Scientist: The target is a YgjP-like metallopeptidase domain-containing protein.

Target sequence: MHLLISANISDEYKKKHAYEIARKILSGARLPMLRSKLKELNRTHFNAKFRDVRWKKQLSQWGSCSEGKYINISYRLLFAPDDVLEYVCIHELAHLIEFNHSKRFWKLVSNAMPDYEEKEKWLKENGGTIF

Starting minibinder: DNEDEKPLPPVDAETLKQIYESLVKLIDKISNMFPPGSTMEITKVRIYQKGNDIHIRITGREIKTGKRFTVRAVIKQ

The predicted pose of the binder on its target:
Amino acid sequence: MHLLISANISDEYKKKHAYEIARKILSGARLPMLRSKLKELNRTHFNAKFRDVRWKKQLSQWGSCSEGKYINISYRLLFAPDDVLEYVCIHELAHLIEFNHSKRFWKLVSNAMPDYEEKEKWLKENGGTIF
Amino acid sequence: DNEDEKPLPPVDAETLKQIYESLVKLIDKISNMFPPGSTMEITKVRIYQKGNDIHIRITGREIKTGKRFTVRAVIKQ
């Protein structure tokens, strides 16, 4: 690793450097849990096909699905509560069935997580503070 | 390779937050280690399990002088 740090940096830059280190090292440590969670949620609620899941550096989206059916979860969720992470996983799995945020899409989400609106609210209120 | 130093196992979000907070403190320590105007290069970071605890070790050098540093933290489980 080759990370440059200046002396007497602000708290903002200290946190930025710590986040970069954490992102690189800790995403690997949490990937087995993420993969297992997606597989179990899919088996229980969606029974859809996807290839695998990955942590991805993406700032504007909490989750996405690539054309190759890889589910991408933002690195920013490494530090989110587990139930919020689960909500994002459910949201992306539901997109394997319904591409648009239709009534059917939200029915799929609510069937898997009846209290999903609480997790969505948490992300709106706290998303900027988790990075 | 130290046989007592094991790779970090899967950890929950609370433990990840503790690791992040410890990293911020270690960066603060490095940032204050050398005079204003200095630039330091972090060359190696290790986060590992030893016994029941999580250890962080950061090594690097001050670029102008080549002086090396090591900083450590322990997160009790």

Colleague: All structures and outcomes here come from computed predictions, not from measurements of binding.

Scientist: What happens with binder edits S to D at position 38 and M to I at position 40?

Colleague: The rank stays about level, so the starting sequence remains the working design. Loop residue 38 and strand residue 40 keep their backbone hydrogen bonds to target A7 and I5, respectively. Such bonds need no particular side chain, which may explain the tolerance. I40 adds packing against target I5, while binder I27 and I42 lose theirs.

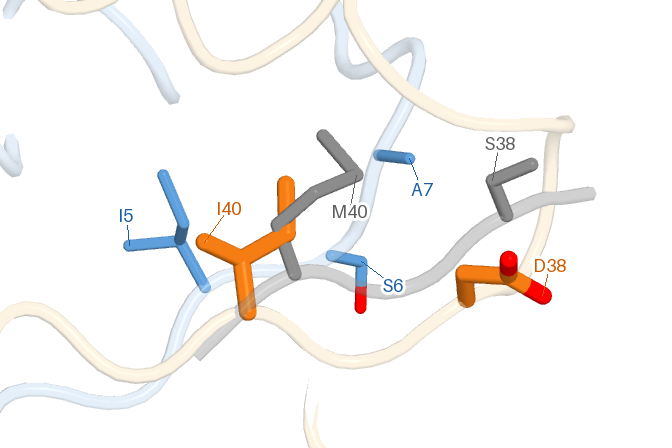
M to I at position 40 and S to D at position 38, with old side chains gray, new ones orange, and target I5, S6 and A7 blue. Throughout, dashed lines are the polar contacts of just the one model drawn; some don't hold up in repeat predictions, and the text doesn't count them.

Scientist: How about D to V at position 12, V to Y at position 24 and T to L at position 39?

Colleague: Predicted binding hardly changes, and none is kept. On the helix, V24 lies against target K15 and A18; tyrosine instead contacts target D11, K14 and K15, hydrogen bonding to D11. On the strand, L39 only grazes target L4, where threonine packs. Loop position 12 has no lasting contact either way.

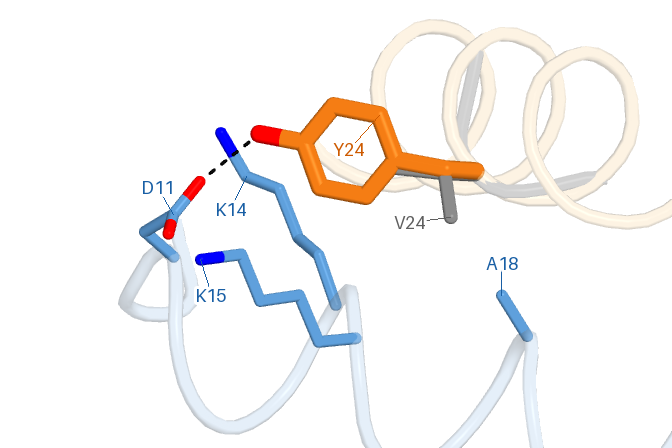
V to Y at position 24, with target D11, K14, K15 and A18.

Scientist: And D to E at position 12 with A to P at position 13?

Colleague: This step ranks about the same and is set aside. Helix residue 13 goes from brushing target R30 and D82 to resting on target P81, without evident benefit. E12 still has no steady partner.

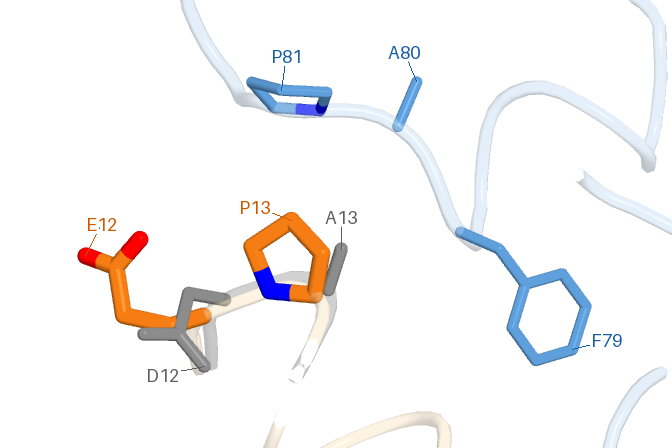
A to P at position 13 and D to E at position 12, with the old binder overlaid on the new pose beside target F79, A80 and P81.

Scientist: What comes of I to R at position 27 and E to Y at position 41?

Colleague: They rank lower and are dropped. Helix residue I27 contacts target I5, K14 and H17. Arginine adds hydrogen bonds to target H17 and the S6 backbone, but binder L23 loses target A18 and I21. A charged group here may unsettle nearby hydrophobic packing. Strand residue Y41 retains contact with target H2 and L4, though it could share responsibility.

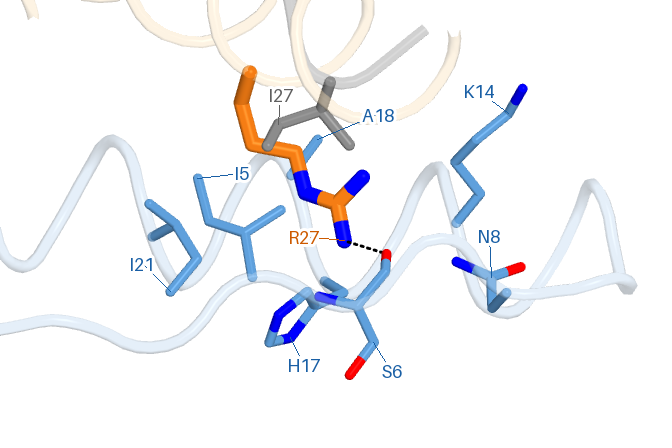
I to R at position 27, with target I5, S6, K14, H17 and A18.

Scientist: What about V to A at position 11 and I to V at position 19?

Colleague: There is no clear change in rank, so the working design stands. The shorter V19 still reaches target L26 from the helix. Loop residue V11 only skims target A29 and R30, so alanine probably has little to lose.

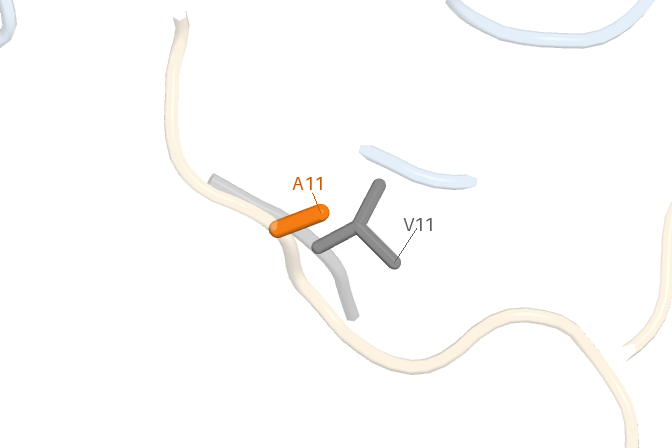
V to A at binder position 11.

Scientist: Suppose we take E to P at position 3, D to S at position 12 and L to A at position 16?

Colleague: These are predicted to improve binding, and all enter the working design. On the helix, L16 contacts target L26, R30 and F79; alanine keeps only F79, while binder A13 gains target A80. A smaller side chain may let this end of the helix settle better. The loop edits make no steady contacts, but they remove negative charges and could also contribute.

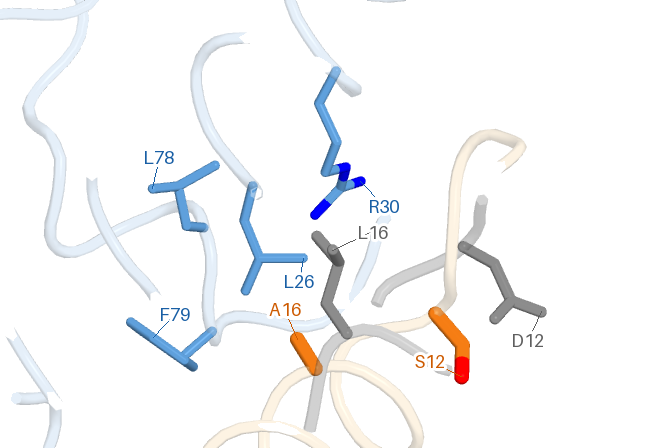
L to A at position 16 and D to S at position 12, with target L26, R30, L78 and F79.

Scientist: What follows from A to G at position 13 and M to L at position 40?

Colleague: The pair ranks higher and is carried forward. Position 13 exchanges packing against target F79 and A80 for a backbone hydrogen bond to target D82, perhaps because glycine permits a closer approach. L40 keeps methionine's contacts with target I5 and A7. Binder I19 and Y20 also gain target L26 and F79, respectively. Neither edit can be credited alone.

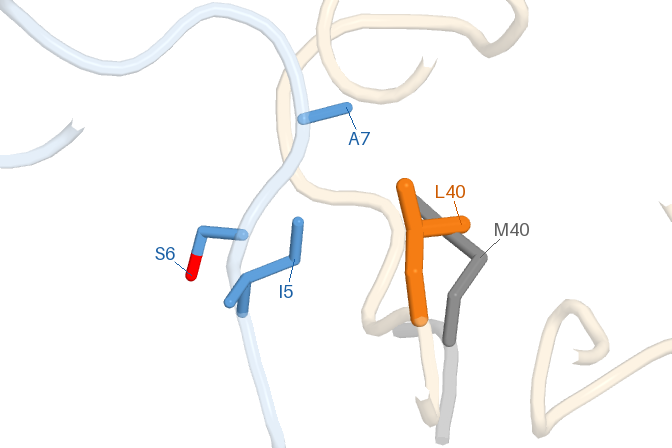
M to L at position 40, with target I5, S6 and A7.

Scientist: How do V to W at position 11 and I to Y at position 27 fare?

Colleague: They rank far lower and are discarded. W11 adds target L26, and Y27 reaches beyond target K14 to H17 and I21. Yet binder I19 loses target L26, Y20 loses target F79, and S31 loses its backbone pairing with target N8. The large rings may make their contacts at their neighbours' expense.

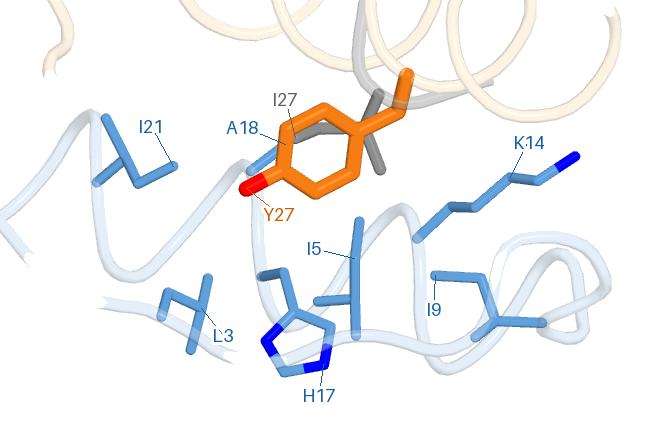
I to Y at position 27, with target I5, K14, H17 and I21.

Scientist: And A to I at position 16 with I to A at position 63?

Colleague: That is predicted to impair binding greatly, so neither stays. I16 extends beyond target F79 to L26, R30 and L78, while binder V11 loses its backbone hydrogen bond to target R30. This fits a preference for a small residue at 16. However, shortening loop residue 63 also removes its contact with target L4.

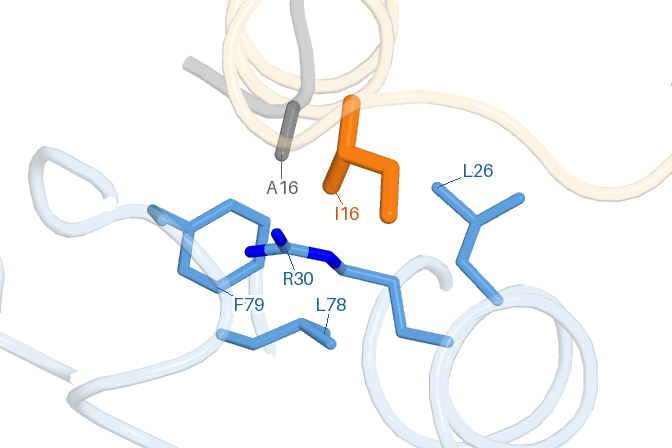
A to I at position 16, with target L26, R30, L78 and F79.

Scientist: What do V to E at position 11 and G to R at position 13 do?

Colleague: They lower the rank and are left out. E11 lies against target R30 and M33, and R13 spans target F79 to P81, hydrogen bonding to the F79 backbone. The earlier backbone hydrogen bonds to target R30 and D82 disappear, as does some packing by binder I19 and Y20. The long charged side chains may seat the helix less well.

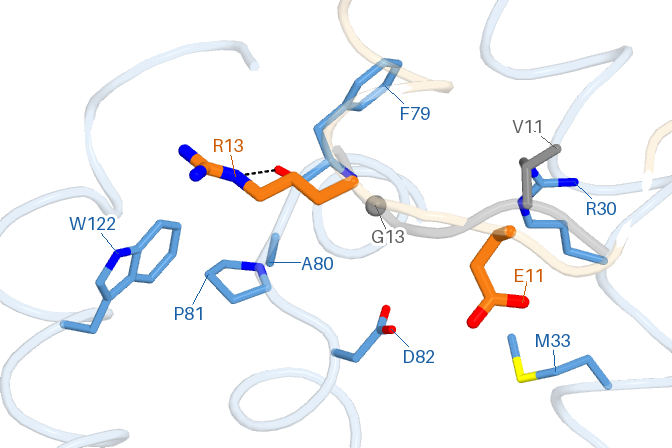
G to R at position 13 and V to E at position 11, with target R30, M33 and F79 through D82.

Scientist: What about A to F at position 16 and S to A at position 31?

Colleague: The design ranks much lower and is rejected. F16 adds target L26 and L78. At the helix's other end, A31 touches target I5 but lacks serine's hydrogen bonds to target N8 and I9. The pose shifts, and the bonds to target R30 and D82 go too. Added bulk, the missing hydroxyl or both could be responsible.

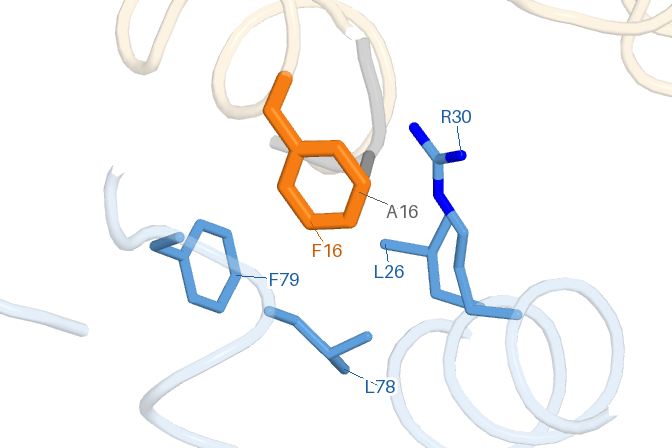
A to F at position 16, with target L26, R30, L78 and F79.

Scientist: Consider G to Y at position 37, E to H at position 41 and T to W at position 43.

Colleague: The rank is essentially unchanged, and the working design stays as it is. Loop position 37 only brushes target A7 either way. Like glutamate, H41 hydrogen bonds to target H2 and contacts L4. Strand residue W43 loses threonine's backbone pairing with target M1; the contacts don't explain why that costs so little.

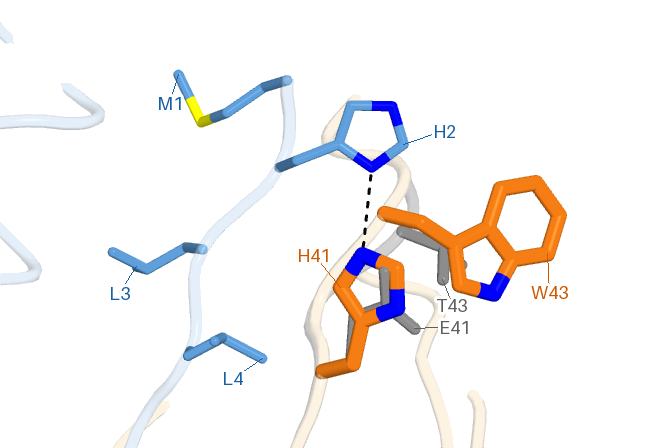
E to H at position 41 and T to W at position 43, with target M1 through L4.

Scientist: How does I to W at position 19 with T to V at position 43 compare?

Colleague: It ranks lower, so both are dropped. W19 still meets target L26, and V43 keeps the backbone bond to target M1. Binder V11 and A16 now also touch target L26. Crowding there is possible, but the contacts give no clear cause.

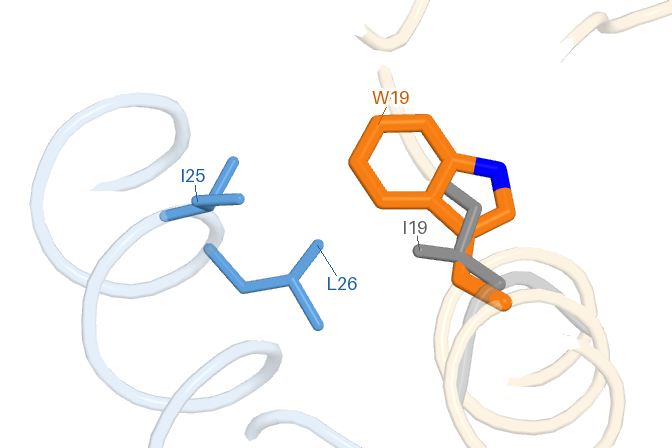
I to W at position 19, with target I25 and L26.

Scientist: And Y to F at position 20 with L to I at position 40?

Colleague: Predicted binding is about equal, and neither is adopted. On the helix, F20 keeps tyrosine's contacts with target A18, Y19, F79 and F131, suggesting that the ring matters more than the hydroxyl. I40 preserves leucine's contacts with target I5 and A7.

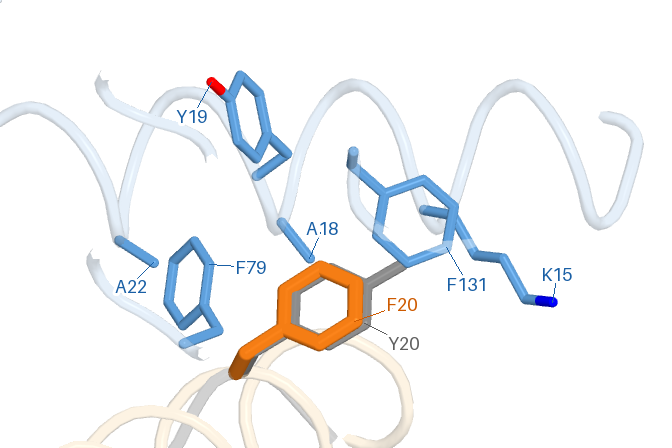
Y to F at position 20, with target A18, Y19, F79 and F131.

Scientist: What happens with S to H at position 31 and I to H at position 47?

Colleague: They are predicted to impair binding and are not kept. H31 rests against target I5 and I9 without serine's hydrogen bonds, and binder S38 loses its backbone bond to target A7. The ring may be too large there. Strand residue H47 still touches target I25, though it is a more polar partner for that hydrophobic side chain.

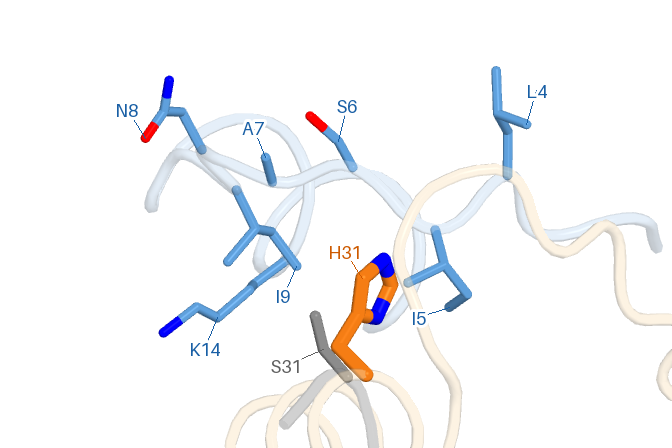
S to H at position 31, with target I5, A7, N8 and I9.

Scientist: What about L to K at position 23 and V to I at position 45?

Colleague: This step ranks far lower and is discarded. No reliable bound arrangement emerges, so the new contacts are unknown. In the working design, helix residue L23 sits against target A18, I21 and A22, and strand residue V45 against target M1, I21 and I25. Placing lysine's charge on that nonpolar patch is the likelier problem, though the edits aren't separated.

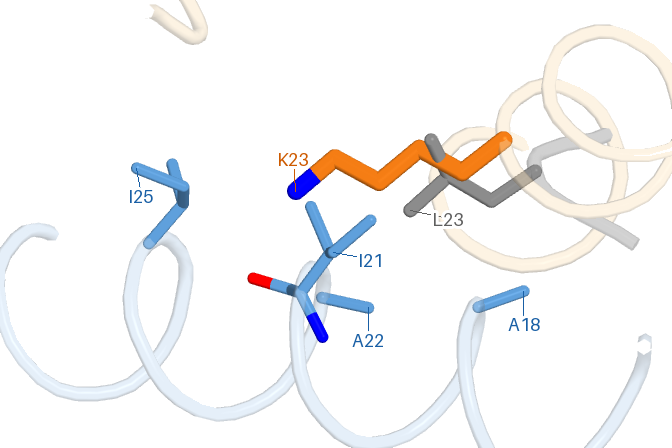
L to K at position 23, with target A18, I21, A22 and I25.

Scientist: And K to P at position 25 with Y to F at position 48?

Colleague: The result ranks higher and becomes the working design. Neither helix position 25 nor strand position 48 steadily contacts the target, before or after. Binder Y20 loses target F131, and L40 loses target A7. The contacts don't explain the gain, and since proline usually disrupts helices, it makes a poor general rule.

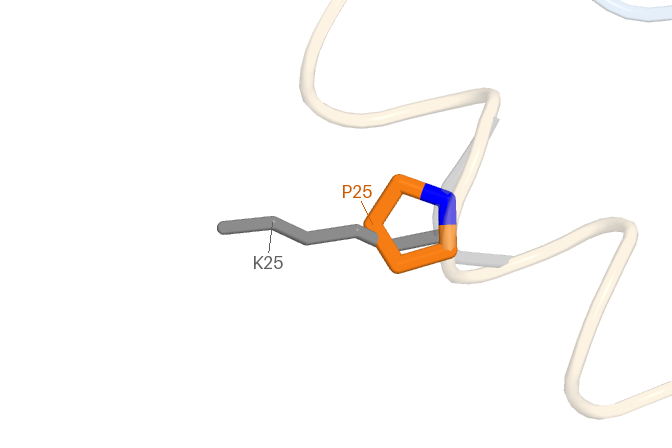
K to P at binder position 25.

Scientist: How about I to L at position 19 and I to M at position 42?

Colleague: The pair ranks lower, so both isoleucines stay. L19 retains target L26. On the strand, M42 keeps target L3 and I5 and adds I21, but neighbouring binder T43 loses its backbone bond to target M1. Isoleucine's branching near the backbone may support this strand better.

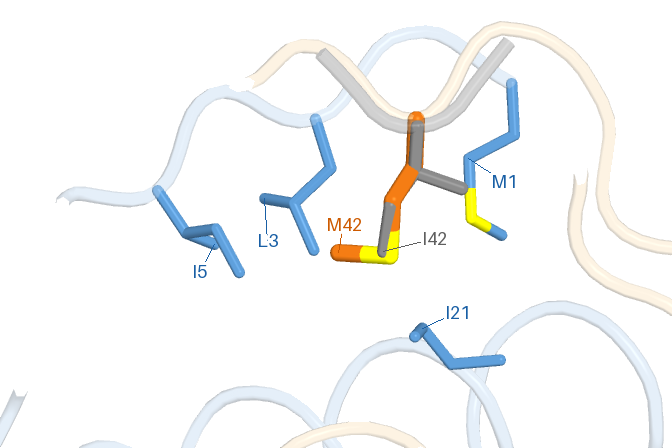
I to M at position 42, with target M1, L3, I5 and I21.

Scientist: What comes of Y to D at position 20, I to M at position 42 and V to Y at position 45?

Colleague: They are predicted to impair binding severely, and none is retained. D20 keeps target F79 and gains A22 but loses A18 and Y19, putting a charge where a ring fits. M42 gives up packing against target L3, Y45 loses target M1, and binder T43 again loses its backbone bond. Both helix and strand probably suffer.

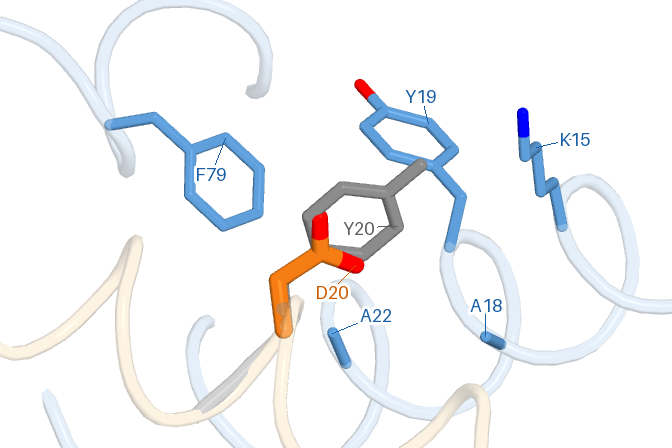
Y to D at position 20, with target A18, Y19, A22 and F79.

Scientist: Which design is best overall?

Colleague: The working design, which ranks far above the start and has a confidently predicted interface. It carries the new residues P3, S12, G13, A16, P25, L40 and F48.

Its sequence is: DNPDEKPLPPVSGETAKQIYESLVPLIDKISNMFPPGSTLEITKVRIFQKGNDIHIRITGREIKTGKRFTVRAVIKQ

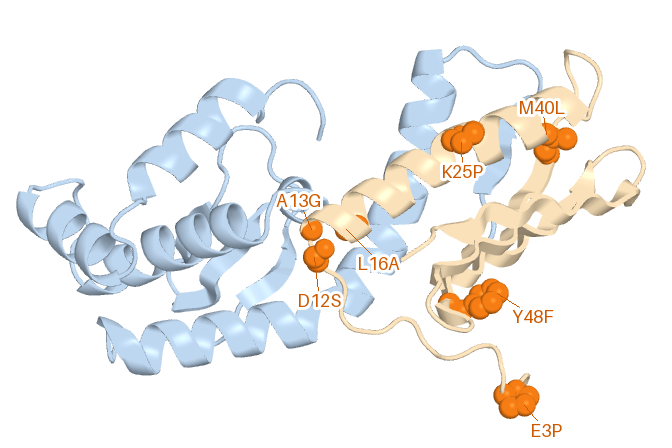
The final complex, with the target pale blue, the binder pale orange and side chains that differ from the start as orange spheres.

Scientist: So what does this target want from a binder?

Colleague: The predictions favor a hydrophobic helix face beside a strand that pairs with the target's backbone. Because the edits come in groups, individual preferences are inferences.

On the helix, they favor an aromatic ring at 20 against target A18, Y19 and F79, leucine at 23 against target A18, I21 and A22, and isoleucines at 19 and 27. Binder D28 supplies a salt bridge to target K14. Small residues suit the ends: G13 bonding to target D82, A16 beside target F79, and S31 bonding to target N8 and I9.

Binder positions 38, 40, 42 and 43 pair with target A7, I5, L3 and M1, respectively. The favored side chains nearby are leucine or isoleucine at 40, a hydrogen bond partner for target H2 at 41, isoleucine at 42, and aliphatic residues at 45, 47 and 63.

The predictions argue against charge at 20, 23 or 27, bulk at 13 or 16, large rings at 19 or 27, and replacing S31. Extra contacts seldom help when they displace existing packing or backbone hydrogen bonds.